User: A lone phenylalanine lies among leucines at this site on 4-hydroxy-2-oxo-heptane-1,7-dioate aldolase from Alphaproteobacteria.

The target is: MTRRLSHALAEARTAGRPLLNGWMMTPEPAVLEALAAHDWDCLTLDLQHGQIDPTQARTLARTAAGLDLPLLARPAWNDMAQISRLLDDGFEGIICPMVNSAADARQLARAVHYAPSGERSYGPVRARAAYGADYWKESSDNLLVLAMIETREALEALPDILAVDGISGVYVGPADLSLTMIGQPTGEPTNPEVVAAVDRIRETAQAAGGFAAVHNLTPDHASKMAAKGWDMVTGPSDIALLSGASAAAVKQIRG

The starting nanobody is: QVQLVESGGGLVQPGGSLRLSCVDSRSPVSSLIDNWYRQAPGKERELVAALARDGVANYADSVKGRFTISRDNAKNTVYLQMRDLKPEDTAVYYCNLFSNPFRPDEPWGQGTQVTVSS

In silico complex, binder last:
């Protein structure tokens, strides 16, 4: 039986820590295996800005299942066809970009859940193989459905987004949030207004009983955010890890 | 309507044992995660044990090896077997049976008091 994301969450919570989410921009199973050699709780495949298409995402889902590593995906957009295909392939979480209103959140919920709670079409061939014949009965309660909060508009709509049935919580995208708030796409912002907004998103989500997650670029920033009580923190991407290690290696070799 | 009833608490000496029970009065419901929490006076409620439907259990470091969570589906009852109890285990113990672990909305019961003192 493939390890479930809900199980990883229970492990993290009994340990008093957030889920530690890795981020993959590349489509290579070898990269996933390299990440899986370390204690990431889950990984997210980025189909929005990453170099991963849906067929490659399915291949990576099979690889991850063999390594007992739960997967989330960021779809290219709030698109029912792509979201349902990812869920059919056994992804247990969706981080949906640019959810700016309750209407956007309702669209996301409709894509993720079967009737009568949503409009997801039945055909979970891989998910049924991975999780069992009763997958369709249990999926709505065992999927992590996150609305990305990454604009001033989304921030203003936050209580309404959190009130939508079928939404687990929110995922903060600081780069786009900073862009719309202060005109700069800063992924680890220091501007007090943006920092306060990020804190307010977490507090509001958790006060509503919702799940709160945040994107980070560096281990140092991720560690600081983990200390603030987020339910999930994302670490550096595979490309960022490789680029950093490569730069360090060249510098050391050349003296 | 969910009614969770915790029982089995009491006063016990250090090194002693207790078995807590949690009965859910609903018709059989497929909870995904069964949980035991505890709350000491003046402290936040903390998760001490979790049991997934597939039988995998997780424990807080402070209780690992001493506490065992289990479920009897025929009785719709979740247990917490506590051994080698220590004064720092003194708390009100609560169960919660989540159908959705990512956004739980289950009400808390009254809990059961465990007091470990000489």
């Amino acid at each position: 039986m493939t390890r479930r994301l809900s199980h990883a969450l229970a492990e993290a919570r009994t340990a008093g820590r957030p889920l530690l989410n890795g981020w993959m921009m590349t489509p290579e199973p070898a990269v996933l295996e390299a990440l899986a050699a370390h204690d990431w709780d889950c990984l997210t495949l980025d189909l929005q800005h990453g170099q991963i298409d849906p067929t490659q995402a399915r291949t990576l889902a099979r690889t991850a299942a063999g390594l007992d590593l739960p997967l989330l995906a960021r779809p290219a957009w709030n698109d029912m066809a792509q979201i349902s295909r990812l869920l059919d392939d056994g992804f247990e979480g969706i981080i949906c970009p640019m959810v700016n209103s309750a209407a956007d959140a309702r669209q996301l919920a409709r894509a993720v859940h079967y009737a009568p709670s949503g409009e997801r079409s039945y055909g979970p061939v891989r998910a049924r193989a991975a999780y069992g014949a009763d997958y369709w009965k249990e999926s709505s309660d065992n999927l992590l459905v996150l609305a990305m909060i990454e604009t001033r508009e989304a921030l203003e709509a936050l209580p309404d987004i959190l009130a939508v049935d079928g939404i687990s919580g929110v995922y903060v995208g600081p780069a786009d949030l900073s862009l719309t708030m202060i005109g700069q796409p800063t992924g680890e912002p220091t501007n007090p207004e943006v920092v306060a907004a990020v804190d307010r998103i977490r507090e509001t989500a958790q006060a509503a009983g919702g799940f709160a997650a945040v994107h980070n670029l560096t281990p140092d920033h991720a560690s600081k955010m983990a200390a603030k009580g987020w339910d999930m923190v994302t670490g550096p991407s595979d490309i960022a890890l490789l680029s950093g290690a490569s730069a360090a290696a060249v510098k050391q070799i050349r003296g | 309507q969910v009614q969770l009833v915790e029982s089995g608490g009491g006063l016990v000496q250090p090194g002693g044992s207790l078995r807590l029970s949690c009965v859910d009065s609903r018709s059989p419901v497929s909870s995904l995660i069964d949980n035991w929490y505890r709350q000491a006076p003046g402290k936040e409620r903390e998760l001490v044990a979790a049991l997934a439907r597939d039988g995998v259990a997780n424990y807080a470091d402070s209780v690992k090896g001493r506490f065992t969570i289990s479920r009897d589906n025929a009785k719709n009852t979740v247990y917490l077997q506590m051994r080698d109890l220590k004064p720092e285990d003194t708390a009100v113990y609560y169960c919660n049976l989540f159908s959705n672990p990512f956004r739980p909305d289950e009400p808390w019961g009254q809990g059961t008091q465990v007091t470990v003192s000489s």

How do they meet?

Advisor: The binder's CDR3 lies against that patch, while its CDR2 and framework meet the target's N-terminal helix. Every structure and binding effect here is computed rather than measured. Numbering is sequential along each chain, without an antibody scheme. Each design makes substitutions in the best binder so far, the incumbent, and is compared with it.

User: What does p.Ala50Lys/p.Pro101Val do?

Advisor: Predicted affinity decreases sharply. In CDR2, Ala50 only grazes target Ala10 and Thr14, while Pro101 in CDR3 rests on target Ser6 and hydrogen-bonds through its backbone to Arg13. The variant has no reliable pose, and neither substitution can be blamed alone.

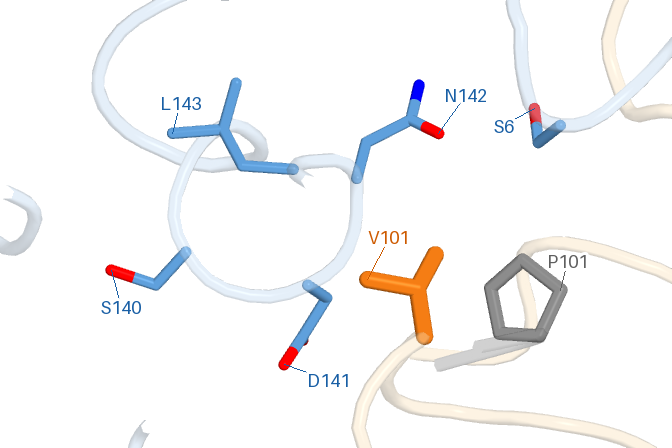
The p.Pro101Val substitution is overlaid on the earlier pose near target Ser6 and Asp141, with the old side chain gray, the new orange and target residues blue. Here and below, any dashes link polar atoms that lie close in one sampled model; the description keeps to bonds found in a majority of the models.

User: And p.Pro101Asp by itself?

Advisor: It brings a large decrease in predicted affinity, with no dependable placement. Proline's ring probably shapes the loop against target Ser6 and Arg13, whereas aspartate adds flexibility and charge.

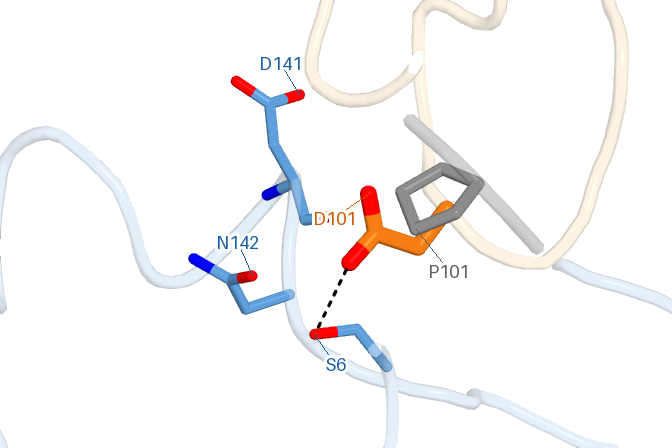
The p.Pro101Asp substitution appears beside target Ser6, Asp141 and Asn142.

User: What about p.Phe102Ser?

Advisor: Predicted affinity decreases steeply. Binder Phe102 nestles against target Leu5, Ser6, Leu9, Asn142, Leu143, Leu144 and Phe211. Small, polar serine presumably cannot fill this largely hydrophobic pocket, and no clear pose emerges.

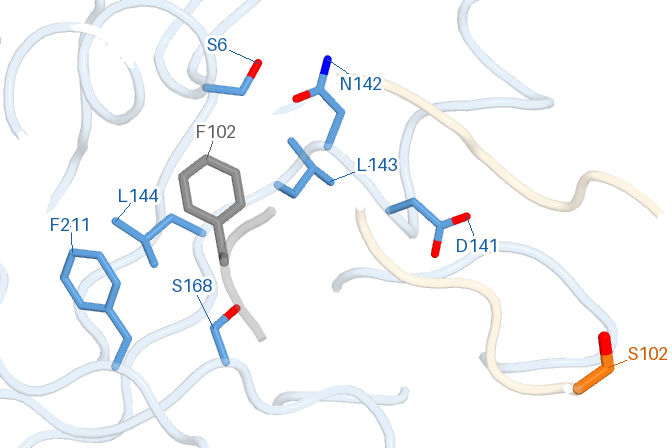
Overlaid on the earlier pose, p.Phe102Ser faces target Leu143, Leu144 and Phe211.

User: How does p.Ala50Trp/p.Phe102Gln fare?

Advisor: This design shows a large predicted decrease in affinity and cannot be placed reliably. Glutamine offers a polar amide to the same pocket, though bulky tryptophan at binder position 50 may also contribute.

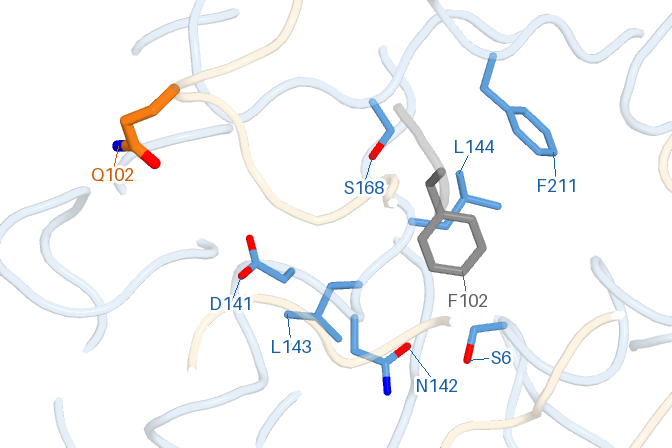
The p.Phe102Gln substitution is overlaid on the earlier pose near target Asn142, Leu144 and Phe211.

User: What happens with p.Ser99Thr/p.Arg103Lys?

Advisor: Predicted affinity decreases greatly, leaving the pose uncertain. Binder Ser99 merely brushes target Asp141, but binder Arg103 hydrogen-bonds to the target backbone at Leu162, Ile167 and Ala208. Lysine keeps the charge yet lacks arginine's branched array of donors, a plausible cause that this pair does not isolate.

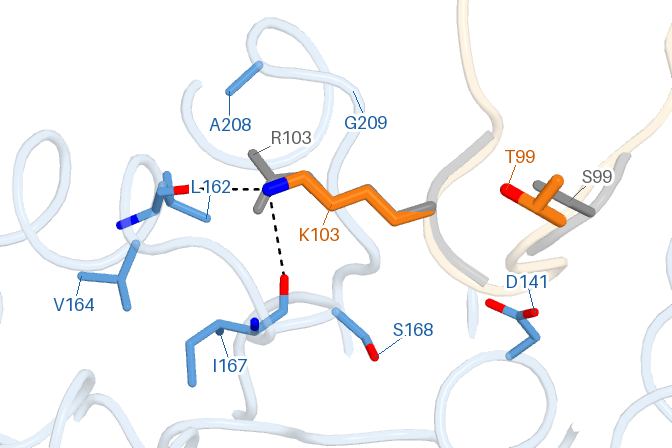
The p.Ser99Thr/p.Arg103Lys pair appears with target Asp141, Leu162, Ile167 and Ala208.

User: And p.Ala50Gly/p.Arg103Gln?

Advisor: Affinity is predicted to decrease sharply, with no trustworthy pose. Shorter, neutral glutamine probably cannot reproduce arginine's bonds to the target backbone, although glycine could also loosen CDR2.

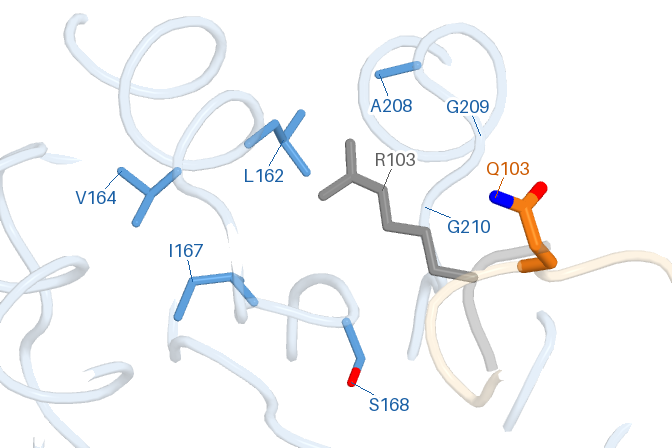
The p.Arg103Gln substitution is shown near target Leu162, Ile167 and Ala208.

User: What does p.Asn58Ser do?

Advisor: Predicted affinity increases, and this design becomes the incumbent. In CDR2, serine touches target Glu11 and Thr14 just as asparagine does, while binder Ile33 gains contact with target Ser6. The smaller side chain may let the binder settle better against the helix.

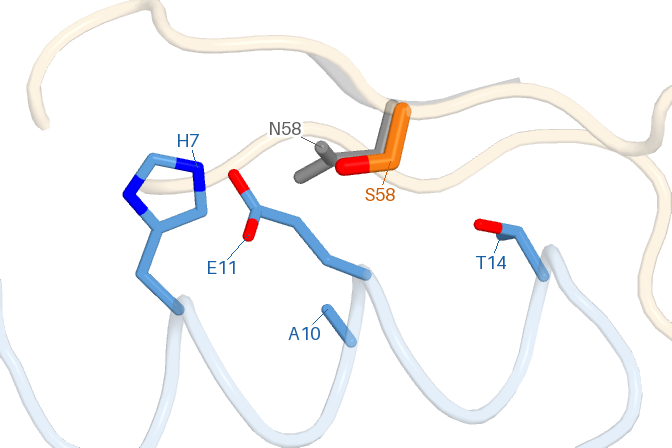
The p.Asn58Ser substitution sits beside target Ala10, Glu11 and Thr14.

User: How about p.Val56Ala/p.Tyr59Trp?

Advisor: There is a large decrease in predicted affinity, and no convincing pose. In the incumbent's CDR2, Val56 has no consistent target contact and Tyr59 only skims target Thr14, so the contacts do not explain the loss.

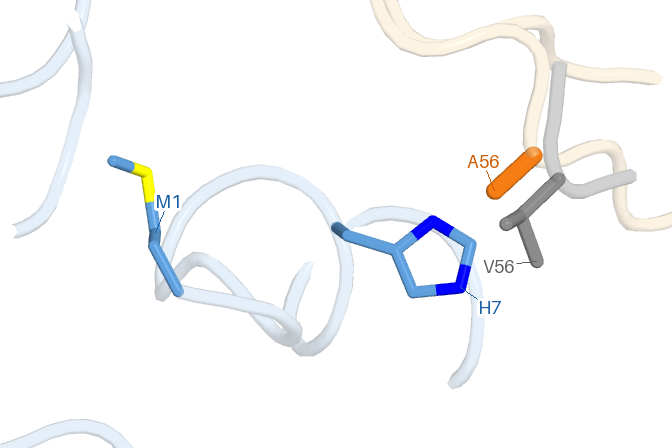
The p.Val56Ala substitution appears with target Met1 and His7.

User: And p.Glu106Asp?

Advisor: Predicted affinity decreases steeply, and the placement becomes uncertain. Binder Glu106 makes no lasting contact with the target, so any explanation, such as the shorter acid altering CDR3's shape, is conjecture.

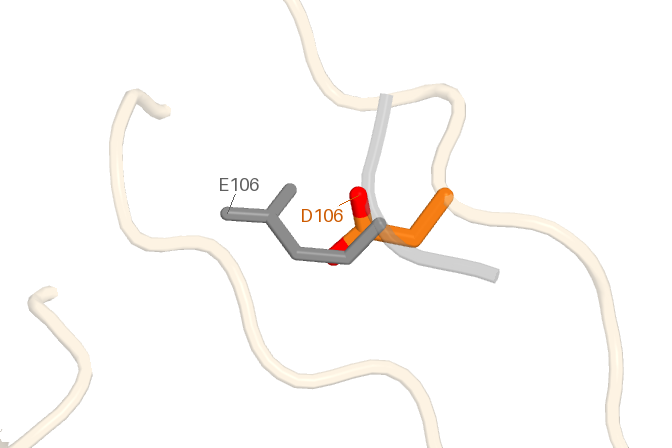
The p.Glu106Asp substitution is shown with no target residue close enough to draw.

User: What comes of p.Asn100Asp/p.Pro101Glu?

Advisor: The pair greatly decreases predicted affinity and yields no reliable pose. Binder Asn100 lies against target Asp141, so new acids here may be repelled. Losing proline could also suffice, since every design replacing it fares badly.

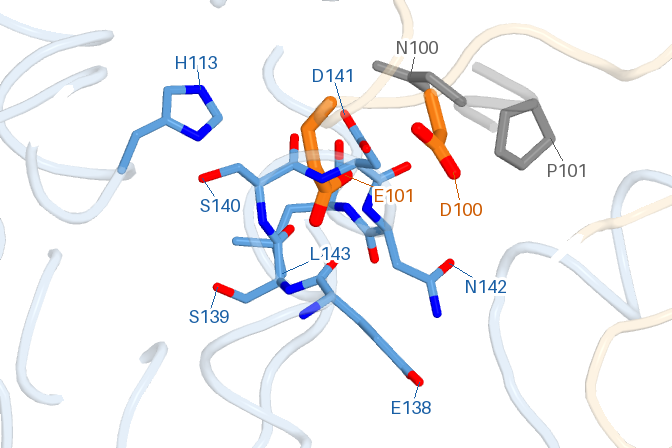
Overlaid on the earlier pose, p.Asn100Asp/p.Pro101Glu appears near target Glu138, Asp141 and Asn142.

User: What about p.Ala50Tyr/p.Asn100Ser?

Advisor: Predicted affinity decreases sharply. Binder Tyr50 now presses on target Ala10, and binder Ser100 hydrogen-bonds to the target's Asp141 backbone. However, binder Ile33 loses target Ser6 and Ala10, and binder Ser58 loses target Thr14. Tyrosine may wedge its neighbours off the helix, costing more than the new contacts supply.

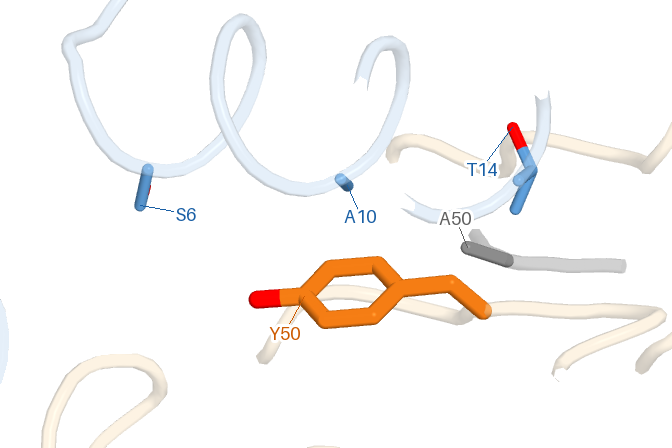
The p.Ala50Tyr substitution faces target Ser6, Ala10 and Thr14.

User: How does p.Ala52Leu/p.Pro104Leu fare?

Advisor: It increases predicted affinity and becomes the incumbent. In CDR2, Leu52 reaches target Ser6 and His7, where alanine has no stable contact. In CDR3, Pro104 only grazes target Gly209, whereas Leu104 forms a backbone-to-backbone hydrogen bond with it and leans on target Arg13. Leucine has the backbone NH that proline lacks, which may explain that bond.

Binder Asp54 also gains a hydrogen bond to target His7, while binder Ile33 loses its helix packing and binder Arg103 its bond to target Leu162. Neither substitution earns the credit alone.

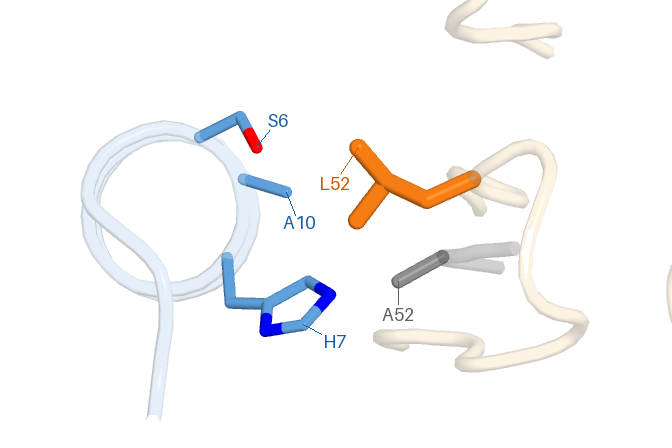
The p.Ala52Leu substitution appears beside target Ser6, His7 and Ala10.

User: And p.Phe102Leu?

Advisor: A large decrease in predicted affinity follows, with no settled pose. Since both leucine and serine fall short, the pocket around target Leu9, Leu144 and Phe211 seems to need the ring's size and shape as well as its hydrophobicity.

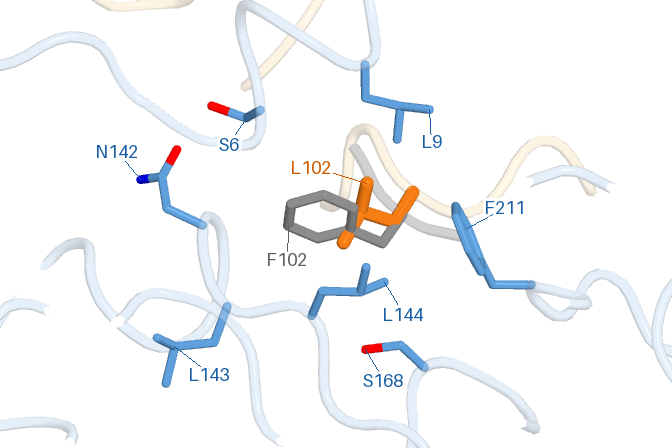
The p.Phe102Leu substitution is shown among target Leu9, Leu143, Leu144 and Phe211.

User: What does p.Leu32Met/p.Ile33Leu do?

Advisor: Predicted affinity increases, making this the incumbent. In CDR1, Met32 keeps leucine's contacts with target Asp141 and Asn142, while Leu33 gives up a faint touch on target Ala10. Binder Arg103 regains its bond to target Leu162, and binder Asn100 loses contact with target Asp141. A subtle repositioning is possible, but the contacts offer no clear cause.

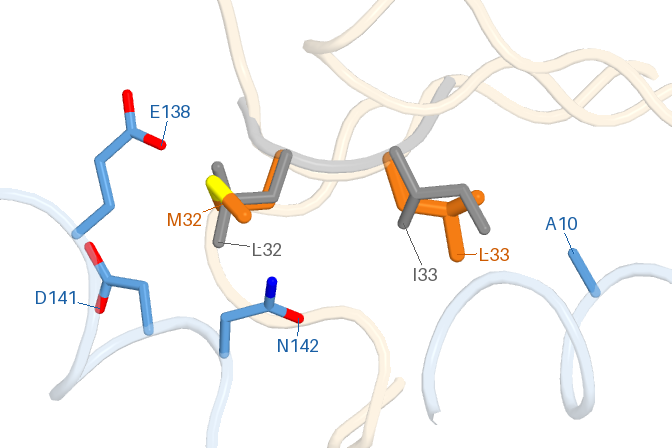
The p.Leu32Met/p.Ile33Leu pair appears with target Ala10, Glu138, Asp141 and Asn142.

User: What about p.Val56Ser/p.Ser99Arg?

Advisor: Predicted affinity is essentially unchanged, so the incumbent stays. Binder Arg99 turns a glancing contact with target Asp141 into a salt bridge, and binder Asn100 touches that aspartate again. However, binder Val56 by now rests on target His7, which serine scarcely reaches, and binder Ser58 loses target Ala10. Gains and losses may cancel.

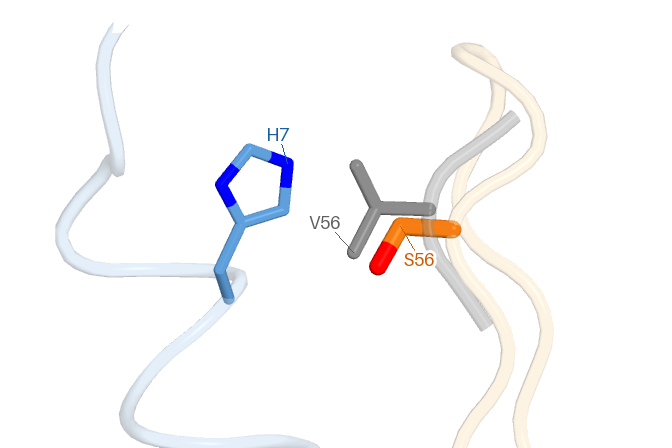
The p.Val56Ser substitution sits beside target His7.

User: Which design is best overall?

Advisor: The incumbent carrying p.Leu32Met/p.Ile33Leu/p.Ala52Leu/p.Asn58Ser/p.Pro104Leu, with a confidently modelled interface and a large increase in predicted affinity over the start.

Its sequence is: QVQLVESGGGLVQPGGSLRLSCVDSRSPVSSMLDNWYRQAPGKERELVAALLRDGVASYADSVKGRFTISRDNAKNTVYLQMRDLKPEDTAVYYCNLFSNPFRLDEPWGQGTQVTVSS

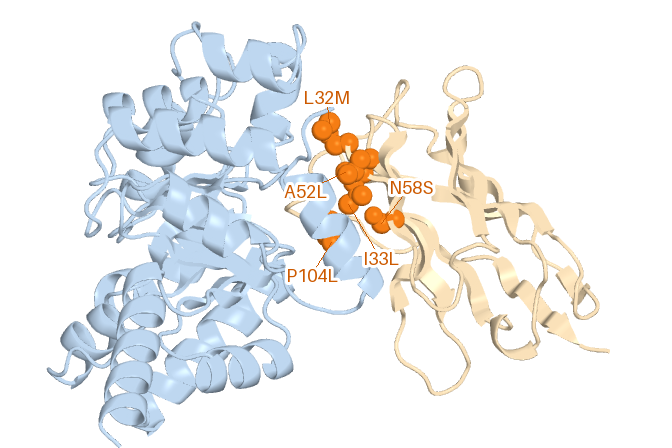
The whole complex shows the target in pale blue, the binder in pale orange and the substituted side chains as orange spheres.

User: What does this target want from a binder?

Advisor: The predictions favor a CDR3 with rigid Pro101, aromatic Phe102 in the hydrophobic pocket, and Arg103 bonding to the target backbone, though arginine's role rests on paired substitutions. Along the target helix, they favor small Ser58 and, together, hydrophobic Leu52 and Leu104 on the binder. Around these, binder Met32 covers target Asp141 and Asn142, framework Leu47 meets target Arg13 and Thr14, binder Arg53 pairs with target Glu138, and binder Asp54 and Val56 engage target His7.

They disfavor replacing binder residues 101 to 103 or shortening Glu106, even when the chemistry looks conservative. Keeping binder Ala50 also seems prudent, although it never changes alone. An added hydrogen bond or salt bridge brings no predicted benefit in the designs that trade away helix packing at binder Ser58.